# An antibody on the helical face of a hemerythrin-like protein

The surface covered by our antibody Fv was mostly helical, with exposed aromatic side chains beside a stretch rich in acidic residues and serines. It belonged to a hemerythrin-like domain-containing protein from a Deltaproteobacteria bacterium.

Target sequence: MTSFDALESAHRDIVPRLQMLCDAVRDAGEKDQLVFFDEIRVRIEKAHSVDELLEPFMALSTSAFRGFAMNWESIAILDEVLETSSHISEILARGEETVH

Starting antibody: VH: QVQLVQSGAEVKKPGASVKVSCKASGYSILFSFMSWVRQAPGQGLEWMGWILAFLGLTNYAQKLQGRVTMTTDTSTSTAYMELRSLRSDDTAVYYCARSPHTIPTLIELWGRGTLVTVSS VL: DIQMTQSPSSVSASVGDRVTITCRASQGIDNRLAWYQQKPGKAPKLLIYAARLLQSGVPSRFSGSGSGTDFTLTISSLQPEDFATYYCQQFYGGSVTFGGGTKVEIK

Modelled complex:
Amino acid sequence: MTSFDALESAHRDIVPRLQMLCDAVRDAGEKDQLVFFDEIRVRIEKAHSVDELLEPFMALSTSAFRGFAMNWESIAILDEVLETSSHISEILARGEETVH
Amino acid sequence: QVQLVQSGAEVKKPGASVKVSCKASGYSILFSFMSWVRQAPGQGLEWMGWILAFLGLTNYAQKLQGRVTMTTDTSTSTAYMELRSLRSDDTAVYYCARSPHTIPTLIELWGRGTLVTVSS
Amino acid sequence: DIQMTQSPSSVSASVGDRVTITCRASQGIDNRLAWYQQKPGKAPKLLIYAARLLQSGVPSRFSGSGSGTDFTLTISSLQPEDFATYYCQQFYGGSVTFGGGTKVEIK
Repeated sequence: MTSFDALESAHRDIVPRLQMLCDAVRDAGEKDQLVFFDEIRVRIEKAHSVDELLEPFMALSTSAFRGFAMNWESIAILDEVLETSSHISEILARGEETVH
Repeated sequence: QVQLVQSGAEVKKPGASVKVSCKASGYSILFSFMSWVRQAPGQGLEWMGWILAFLGLTNYAQKLQGRVTMTTDTSTSTAYMELRSLRSDDTAVYYCARSPHTIPTLIELWGRGTLVTVSS
Repeated sequence: DIQMTQSPSSVSASVGDRVTITCRASQGIDNRLAWYQQKPGKAPKLLIYAARLLQSGVPSRFSGSGSGTDFTLTISSLQPEDFATYYCQQFYGGSVTFGGGTKVEIK
């Protein structure tokens, strides 16, 4: 029986991709996008428990409604981030997470 | 492997309702937009709307407002589309379709479709 | 709603032919246009998004061009598996509209 570590998955799979997204939006000169995504990246990186993931994941889930004019590279990276955060959130909602 | 598995064909009488299901596997529906699109026999594609599962937020095509309800059950990874007050011109194949997380109106992956026949 | 006008409604072509399909939007939609392929009895499949970007796994003989109101799908050398109906779709507004379709048939 395999267990799932949501915090490890977030640090391993989401934080690096959010860094890539921040680099892409910075290179595109998109200051509002950079502020939004970098703040979320930092909160996830500094999270010490799964409870601390919920607010950043909810903020990510609102990306479609923020009116950002994102380029297609940034959209692709964000889509991967949202897929992973959605997966982690479903696992947490079902209680299948390994708690530390 | 990402898949959208739809419920089987249905035959309905005018005035009835139909509820088509779409089970997602290989990805999470929680933060995902699911669109519904229909295609009458020999006709083109008609968008019906989308739902964002996490918030229960919906956006319905204006011509279907009042007759359509889209819902999700995240515990079973299943989306539902219910169409009420059926008419013969509602006879169509009904598709569920996944959109990117940030672009609800771009459709990237389609279910196989569910034929709904409305006849007296 | 943004109306999408596709032409021609059908085209007869032979294997190896260059096929061009056009799509016109009733207002400017920037590059927010997608192309789909639908074979009989099957669901549509995304070919091209953002007017010219190929979806993963789509052969390079498919190309898209255009912006604003006028868009083109080109198949540079038609293959037997390309006989299908093709739809354009705008994703600029808060709703979705499709073109009426173009059926590519064997000559």

All structures and outcomes here were model predictions, and experiments might show something different. H: and L: mark the antibody's heavy and light chains, numbered sequentially, and unprefixed residues belong to the target. Each variant was built from and compared with the parent sequence, the best design up to that point.

## 1. H:p.Ser28Leu

Predicted binding placed H:p.Ser28Leu below the parent sequence. In CDR-H1, the serine had made hydrogen bonds with Ser86 and Glu90, and through its backbone with Glu83. Leucine lacks a hydroxyl and probably suited this polar patch poorly, but the variant could not be positioned reliably, so its contacts remained unknown.

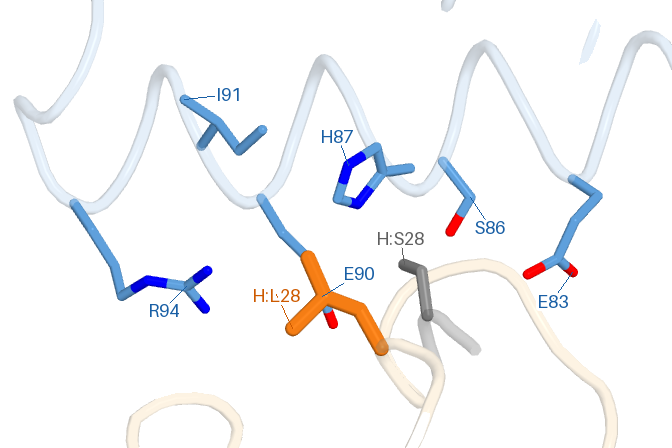
H:p.Ser28Leu is overlaid on the parent sequence's pose near Glu83, Ser86, His87 and Glu90, with the old side chain gray, the new one orange and target residues blue. Each close-up shows one of several predicted models, with close polar atoms joined by dashes; the discussion ignores those that don't recur across predictions.

## 2. L:p.Tyr49Phe

In the L:p.Tyr49Phe variant, predicted recognition of the target was poorer. This framework position rested against Trp72 with either ring. Only a hydroxyl had been removed, and the contacts did not explain the decline.

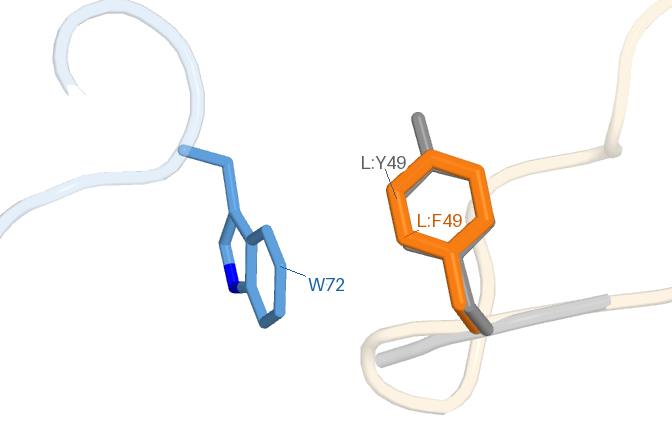
L:p.Tyr49Phe is shown beside Trp72.

## 3. H:p.Ile29Phe

For H:p.Ile29Phe, the call was that predicted binding went up, and the mutation was carried forward. This CDR-H1 residue kept its backbone hydrogen bond to Glu90, while neighbouring H:Ser28 gained one to the backbone of His87. The ring itself made no evident target contact, so it may have helped by shaping the loop.

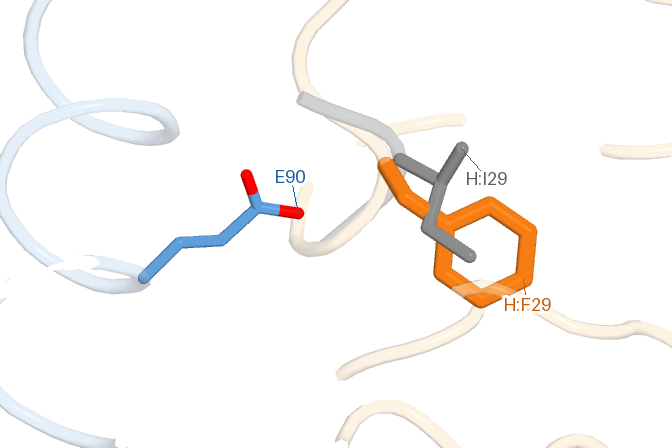
H:p.Ile29Phe is shown with Glu90.

## 4. L:p.Tyr49Ile

Modelling put L:p.Tyr49Ile about level with the parent sequence, which stayed as it was. Isoleucine lay against Trp72 as tyrosine had, suggesting that a branched hydrocarbon could supply this framework contact without a ring.

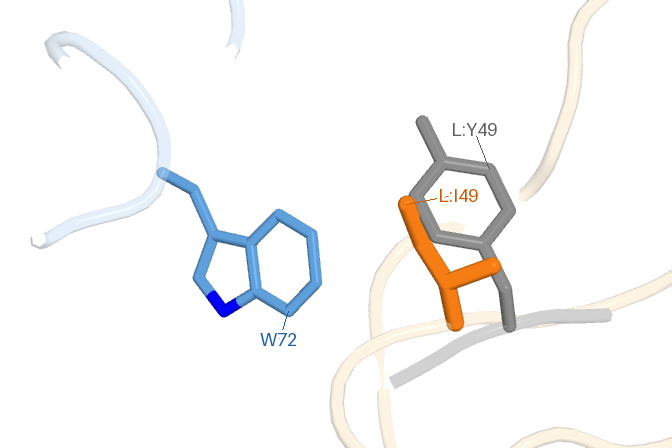
L:p.Tyr49Ile appears next to Trp72.

## 5. H:p.Phe33Gly

With H:p.Phe33Gly, computed recognition of the target was far poorer. The CDR-H1 phenylalanine had covered Ala64 and Phe65, whereas glycine held no lasting contact. Removing the ring probably left a hydrophobic gap and perhaps loosened the loop. A new contact between H:Thr102 and Asp79 did not compensate.

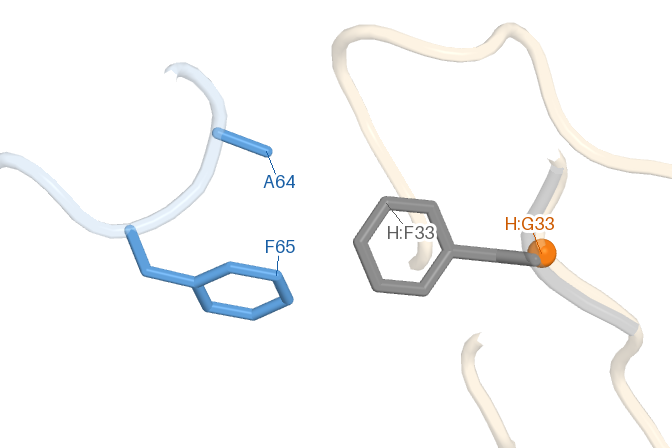
H:p.Phe33Gly is drawn with Ala64 and Phe65.

## 6. H:p.Pro104Leu

The prediction for H:p.Pro104Leu was that binding fell sharply. This CDR-H3 proline had only grazed Ala64. Leucine reached Phe65, and H:Thr102 again met Asp79, so the contacts alone did not account for the loss. Proline restricts the backbone, and its value may have lain in holding the loop's shape.

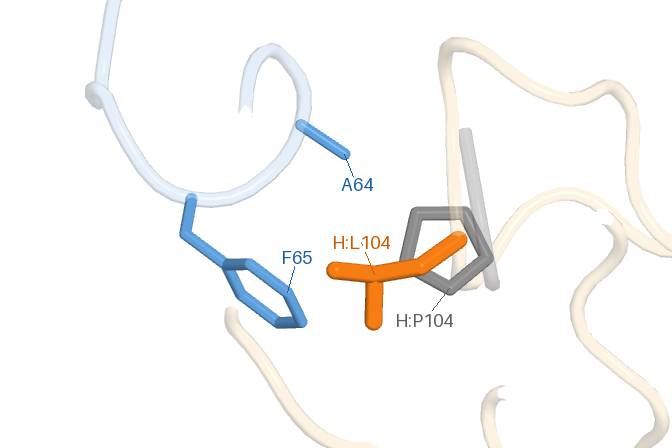
H:p.Pro104Leu is shown near Ala64 and Phe65.

## 7. H:p.Leu52His

Predicted binding placed H:p.Leu52His above the parent sequence, and this variant took over that role. Like leucine, the CDR-H2 histidine sat against Phe65, but now nearby H:Leu55 also settled onto Thr62 and Phe65. The flat imidazole may have fitted the target's ring in a way that let the loop draw closer.

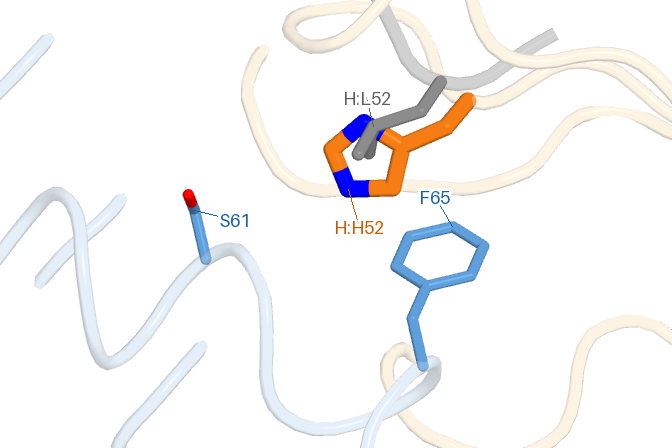
H:p.Leu52His appears with Ser61 and Phe65.

## 8. H:p.Tyr27Gly and H:p.Phe33Lys

In the variant combining H:p.Tyr27Gly and H:p.Phe33Lys, both in CDR-H1, modelled recognition was far poorer. Position H:27 only skimmed the target before and after. Lysine gave up the packing on Ala64 and Phe65 and merely brushed Ser61.

Meanwhile, H:Ser28 traded hydrogen bonds to Glu90 and the Ser86 backbone for one to Glu83, H:Leu55 left Thr62, and H:Pro104 closed onto Ala64. Losing H:Phe33 was a plausible cause, given the earlier glycine result there, but the two mutations' effects could not be separated.

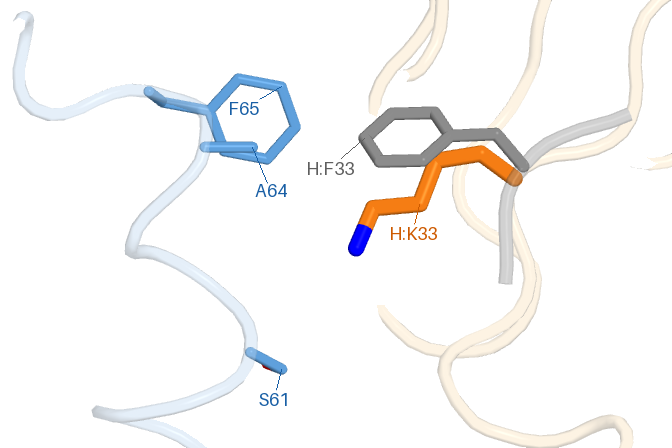
H:p.Phe33Lys is shown with Ser61, Ala64 and Phe65.

## 9. H:p.Phe29His

The call on H:p.Phe29His was that expected binding went down. The backbone hydrogen bond to Glu90 disappeared, leaving only glancing contact with Ser86 and Glu90. A more polar ring may have supported CDR-H1 less well.

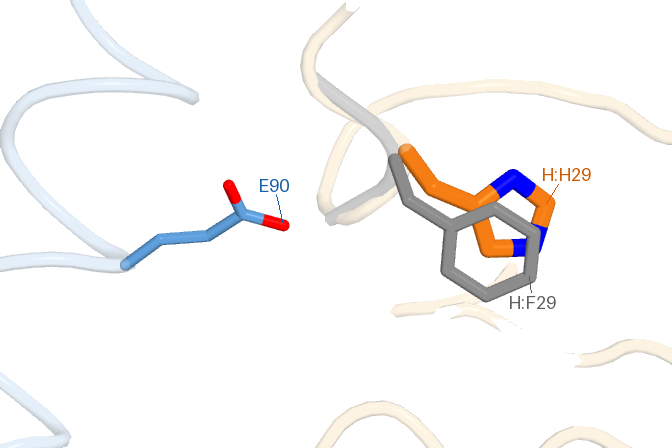
H:p.Phe29His is drawn beside Glu90.

## 10. H:p.Phe29Asn

Modelling placed H:p.Phe29Asn far below the parent sequence. This time the backbone hydrogen bond to Glu90 survived, so that bond could not explain the result. Taken together, isoleucine, phenylalanine, histidine and asparagine suggested that the loop preferred a large hydrophobic side chain here.

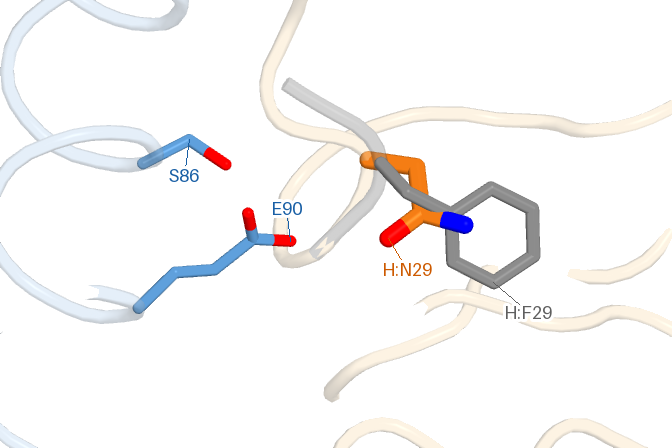
H:p.Phe29Asn appears with Ser86 and Glu90.

## 11. H:p.His101Tyr and H:p.Ile103Val

With H:p.His101Tyr and H:p.Ile103Val together in CDR-H3, predicted recognition was better, and both entered the parent sequence. Tyrosine kept the backbone hydrogen bond to Asp79 and the packing against Asp79, Leu82 and Glu83, but lost histidine's hydrogen bond to Glu83. The shorter valine held Ile75 and released Trp72.

Elsewhere, L:Leu53 regained a contact with Trp72 seen in the starting design, and H:Ser28 lost its backbone bond to Glu83. A better fit along the helix may have outweighed the lost bonds, though neither mutation could be credited alone.

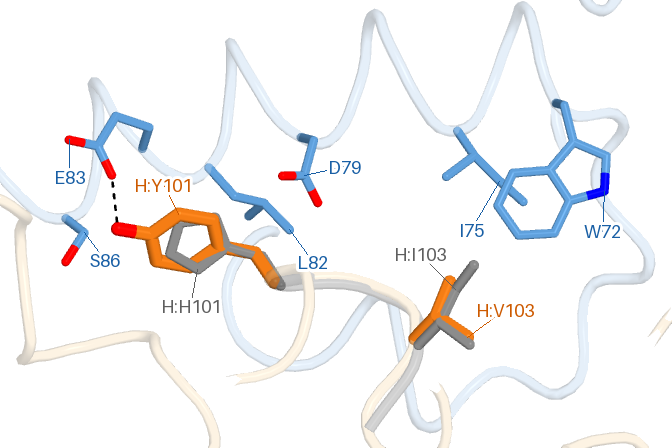
H:p.His101Tyr and H:p.Ile103Val are shown with Trp72, Ile75, Asp79, Leu82 and Glu83.

## 12. H:p.Trp50Asn

For H:p.Trp50Asn, computed binding was essentially flat, and the mutation was not kept. The CDR-H2 tryptophan had leaned on Phe65, while asparagine made no persistent contact and H:Pro104 moved against Ala64. The other residues surrounding Phe65 may have made this large ring dispensable.

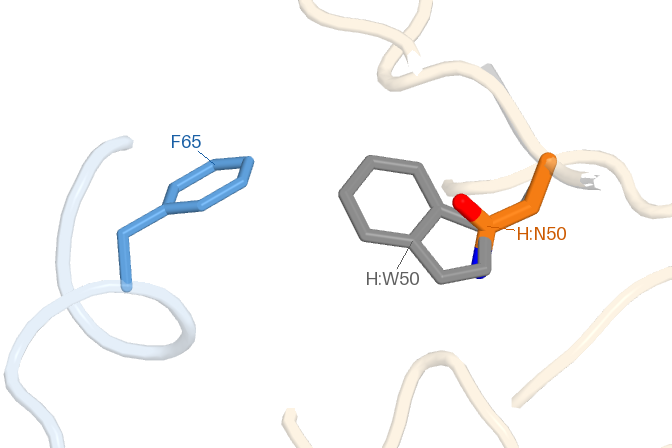
H:p.Trp50Asn is drawn next to Phe65.

## 13. H:p.Leu57Tyr

Predicted binding left H:p.Leu57Tyr roughly level with the parent sequence, so leucine stayed. Both side chains met Phe65 from CDR-H2, and the added ring and hydroxyl found no new partner.

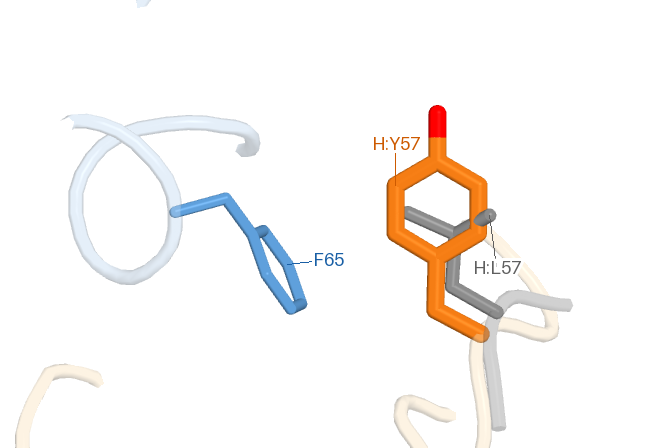
H:p.Leu57Tyr appears beside Phe65.

## 14. L:p.Arg32Val

In the L:p.Arg32Val variant, modelled recognition was intact, and the parent sequence was retained. The CDR-L1 arginine had formed a hydrogen bond to the backbone of Met70, in a target loop, whereas valine had no stable contact. That bond may have been worth little because water could satisfy the same groups.

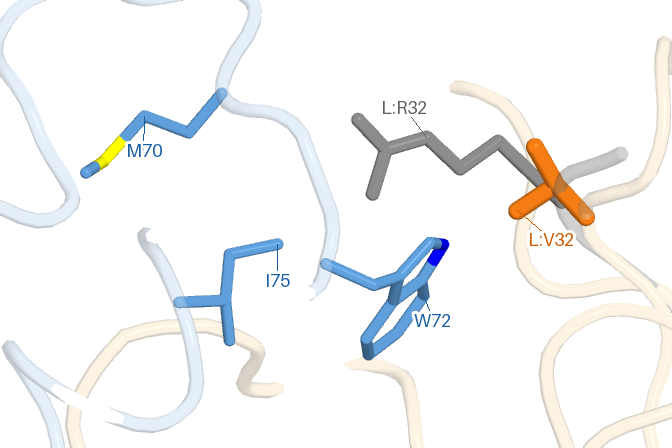
L:p.Arg32Val is shown with Met70, Trp72 and Ile75.

## 15. L:p.Tyr49Phe

The call for L:p.Tyr49Phe, now on the updated parent sequence, was that predicted binding stayed flat, so tyrosine remained. Packing on Trp72 persisted, and H:Ser28 recovered its backbone hydrogen bond to Glu83. The same mutation had been unfavorable in the starting design, so its effect may have depended on the surrounding sequence.

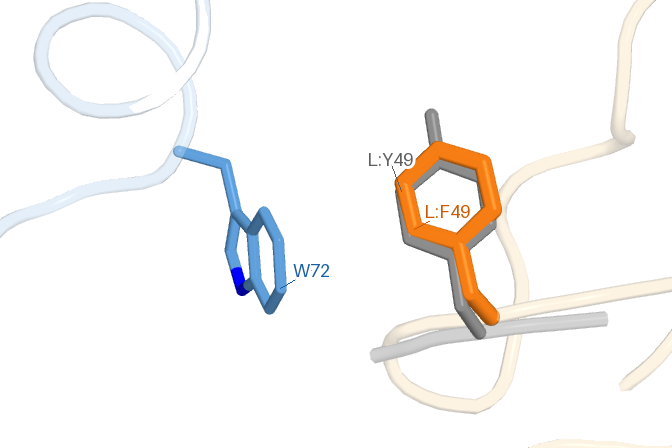
L:p.Tyr49Phe is drawn with Trp72.

## 16. H:p.Ser28Asn

Computed binding put H:p.Ser28Asn far below the parent sequence. Serine's hydroxyl had bonded to the backbones of Ser86 and His87 and the side chains of Ser86 and Glu90. Asparagine instead bonded to Glu83 and His87, and through its own backbone to Glu83 and Ser86, while H:Leu55 lost Thr62.

Asparagine thus touched the helix broadly and still fared badly. Together with the leucine result, this suggested that the site favored a small hydroxyl-bearing residue able to approach the target's backbone.

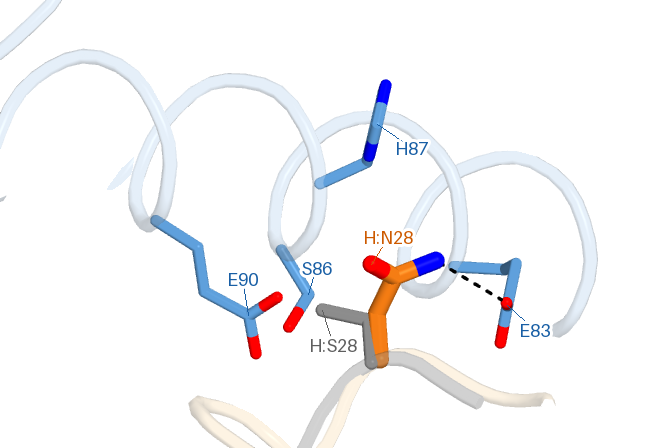
H:p.Ser28Asn appears among Glu83, Ser86, His87 and Glu90.

## The resulting design and what the target favored

The best design carried H:p.Ile29Phe, H:p.Leu52His, H:p.His101Tyr and H:p.Ile103Val. Its predicted binding was far better than the starting antibody's, and its interface was modelled with confidence.

Final antibody: VH: QVQLVQSGAEVKKPGASVKVSCKASGYSFLFSFMSWVRQAPGQGLEWMGWIHAFLGLTNYAQKLQGRVTMTTDTSTSTAYMELRSLRSDDTAVYYCARSPYTVPTLIELWGRGTLVTVSS VL: DIQMTQSPSSVSASVGDRVTITCRASQGIDNRLAWYQQKPGKAPKLLIYAARLLQSGVPSRFSGSGSGTDFTLTISSLQPEDFATYYCQQFYGGSVTFGGGTKVEIK

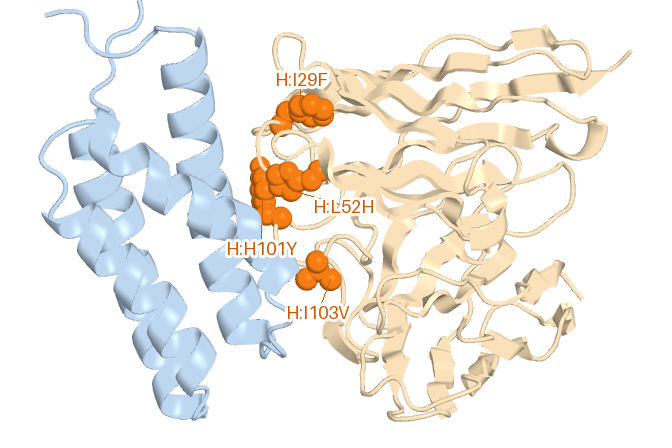
The whole final complex is shown with the target pale blue, the binder pale orange and side chains that differ from the start as orange spheres.

Along the polar stretch from Ser86 to Glu90, the predictions favored a small hydrogen-bonding serine at H:28, backed by a bulky hydrophobic phenylalanine at H:29. Around Ala64 and Phe65, they favored phenylalanine at H:33 and histidine at H:52. From Ile75 to Glu83, they preferred H:Tyr101 and H:Val103 as a pair, with H:Pro104 retained beside them.

There was more freedom at H:50, H:57 and L:32, and, in the later backgrounds, among hydrophobic residues at L:49 facing Trp72. The changes to avoid, according to the predictions, were enlarging H:Ser28, making H:Phe29 polar, removing the ring of H:Phe33 and exchanging H:Pro104 for leucine, even where the replacement offered new contacts.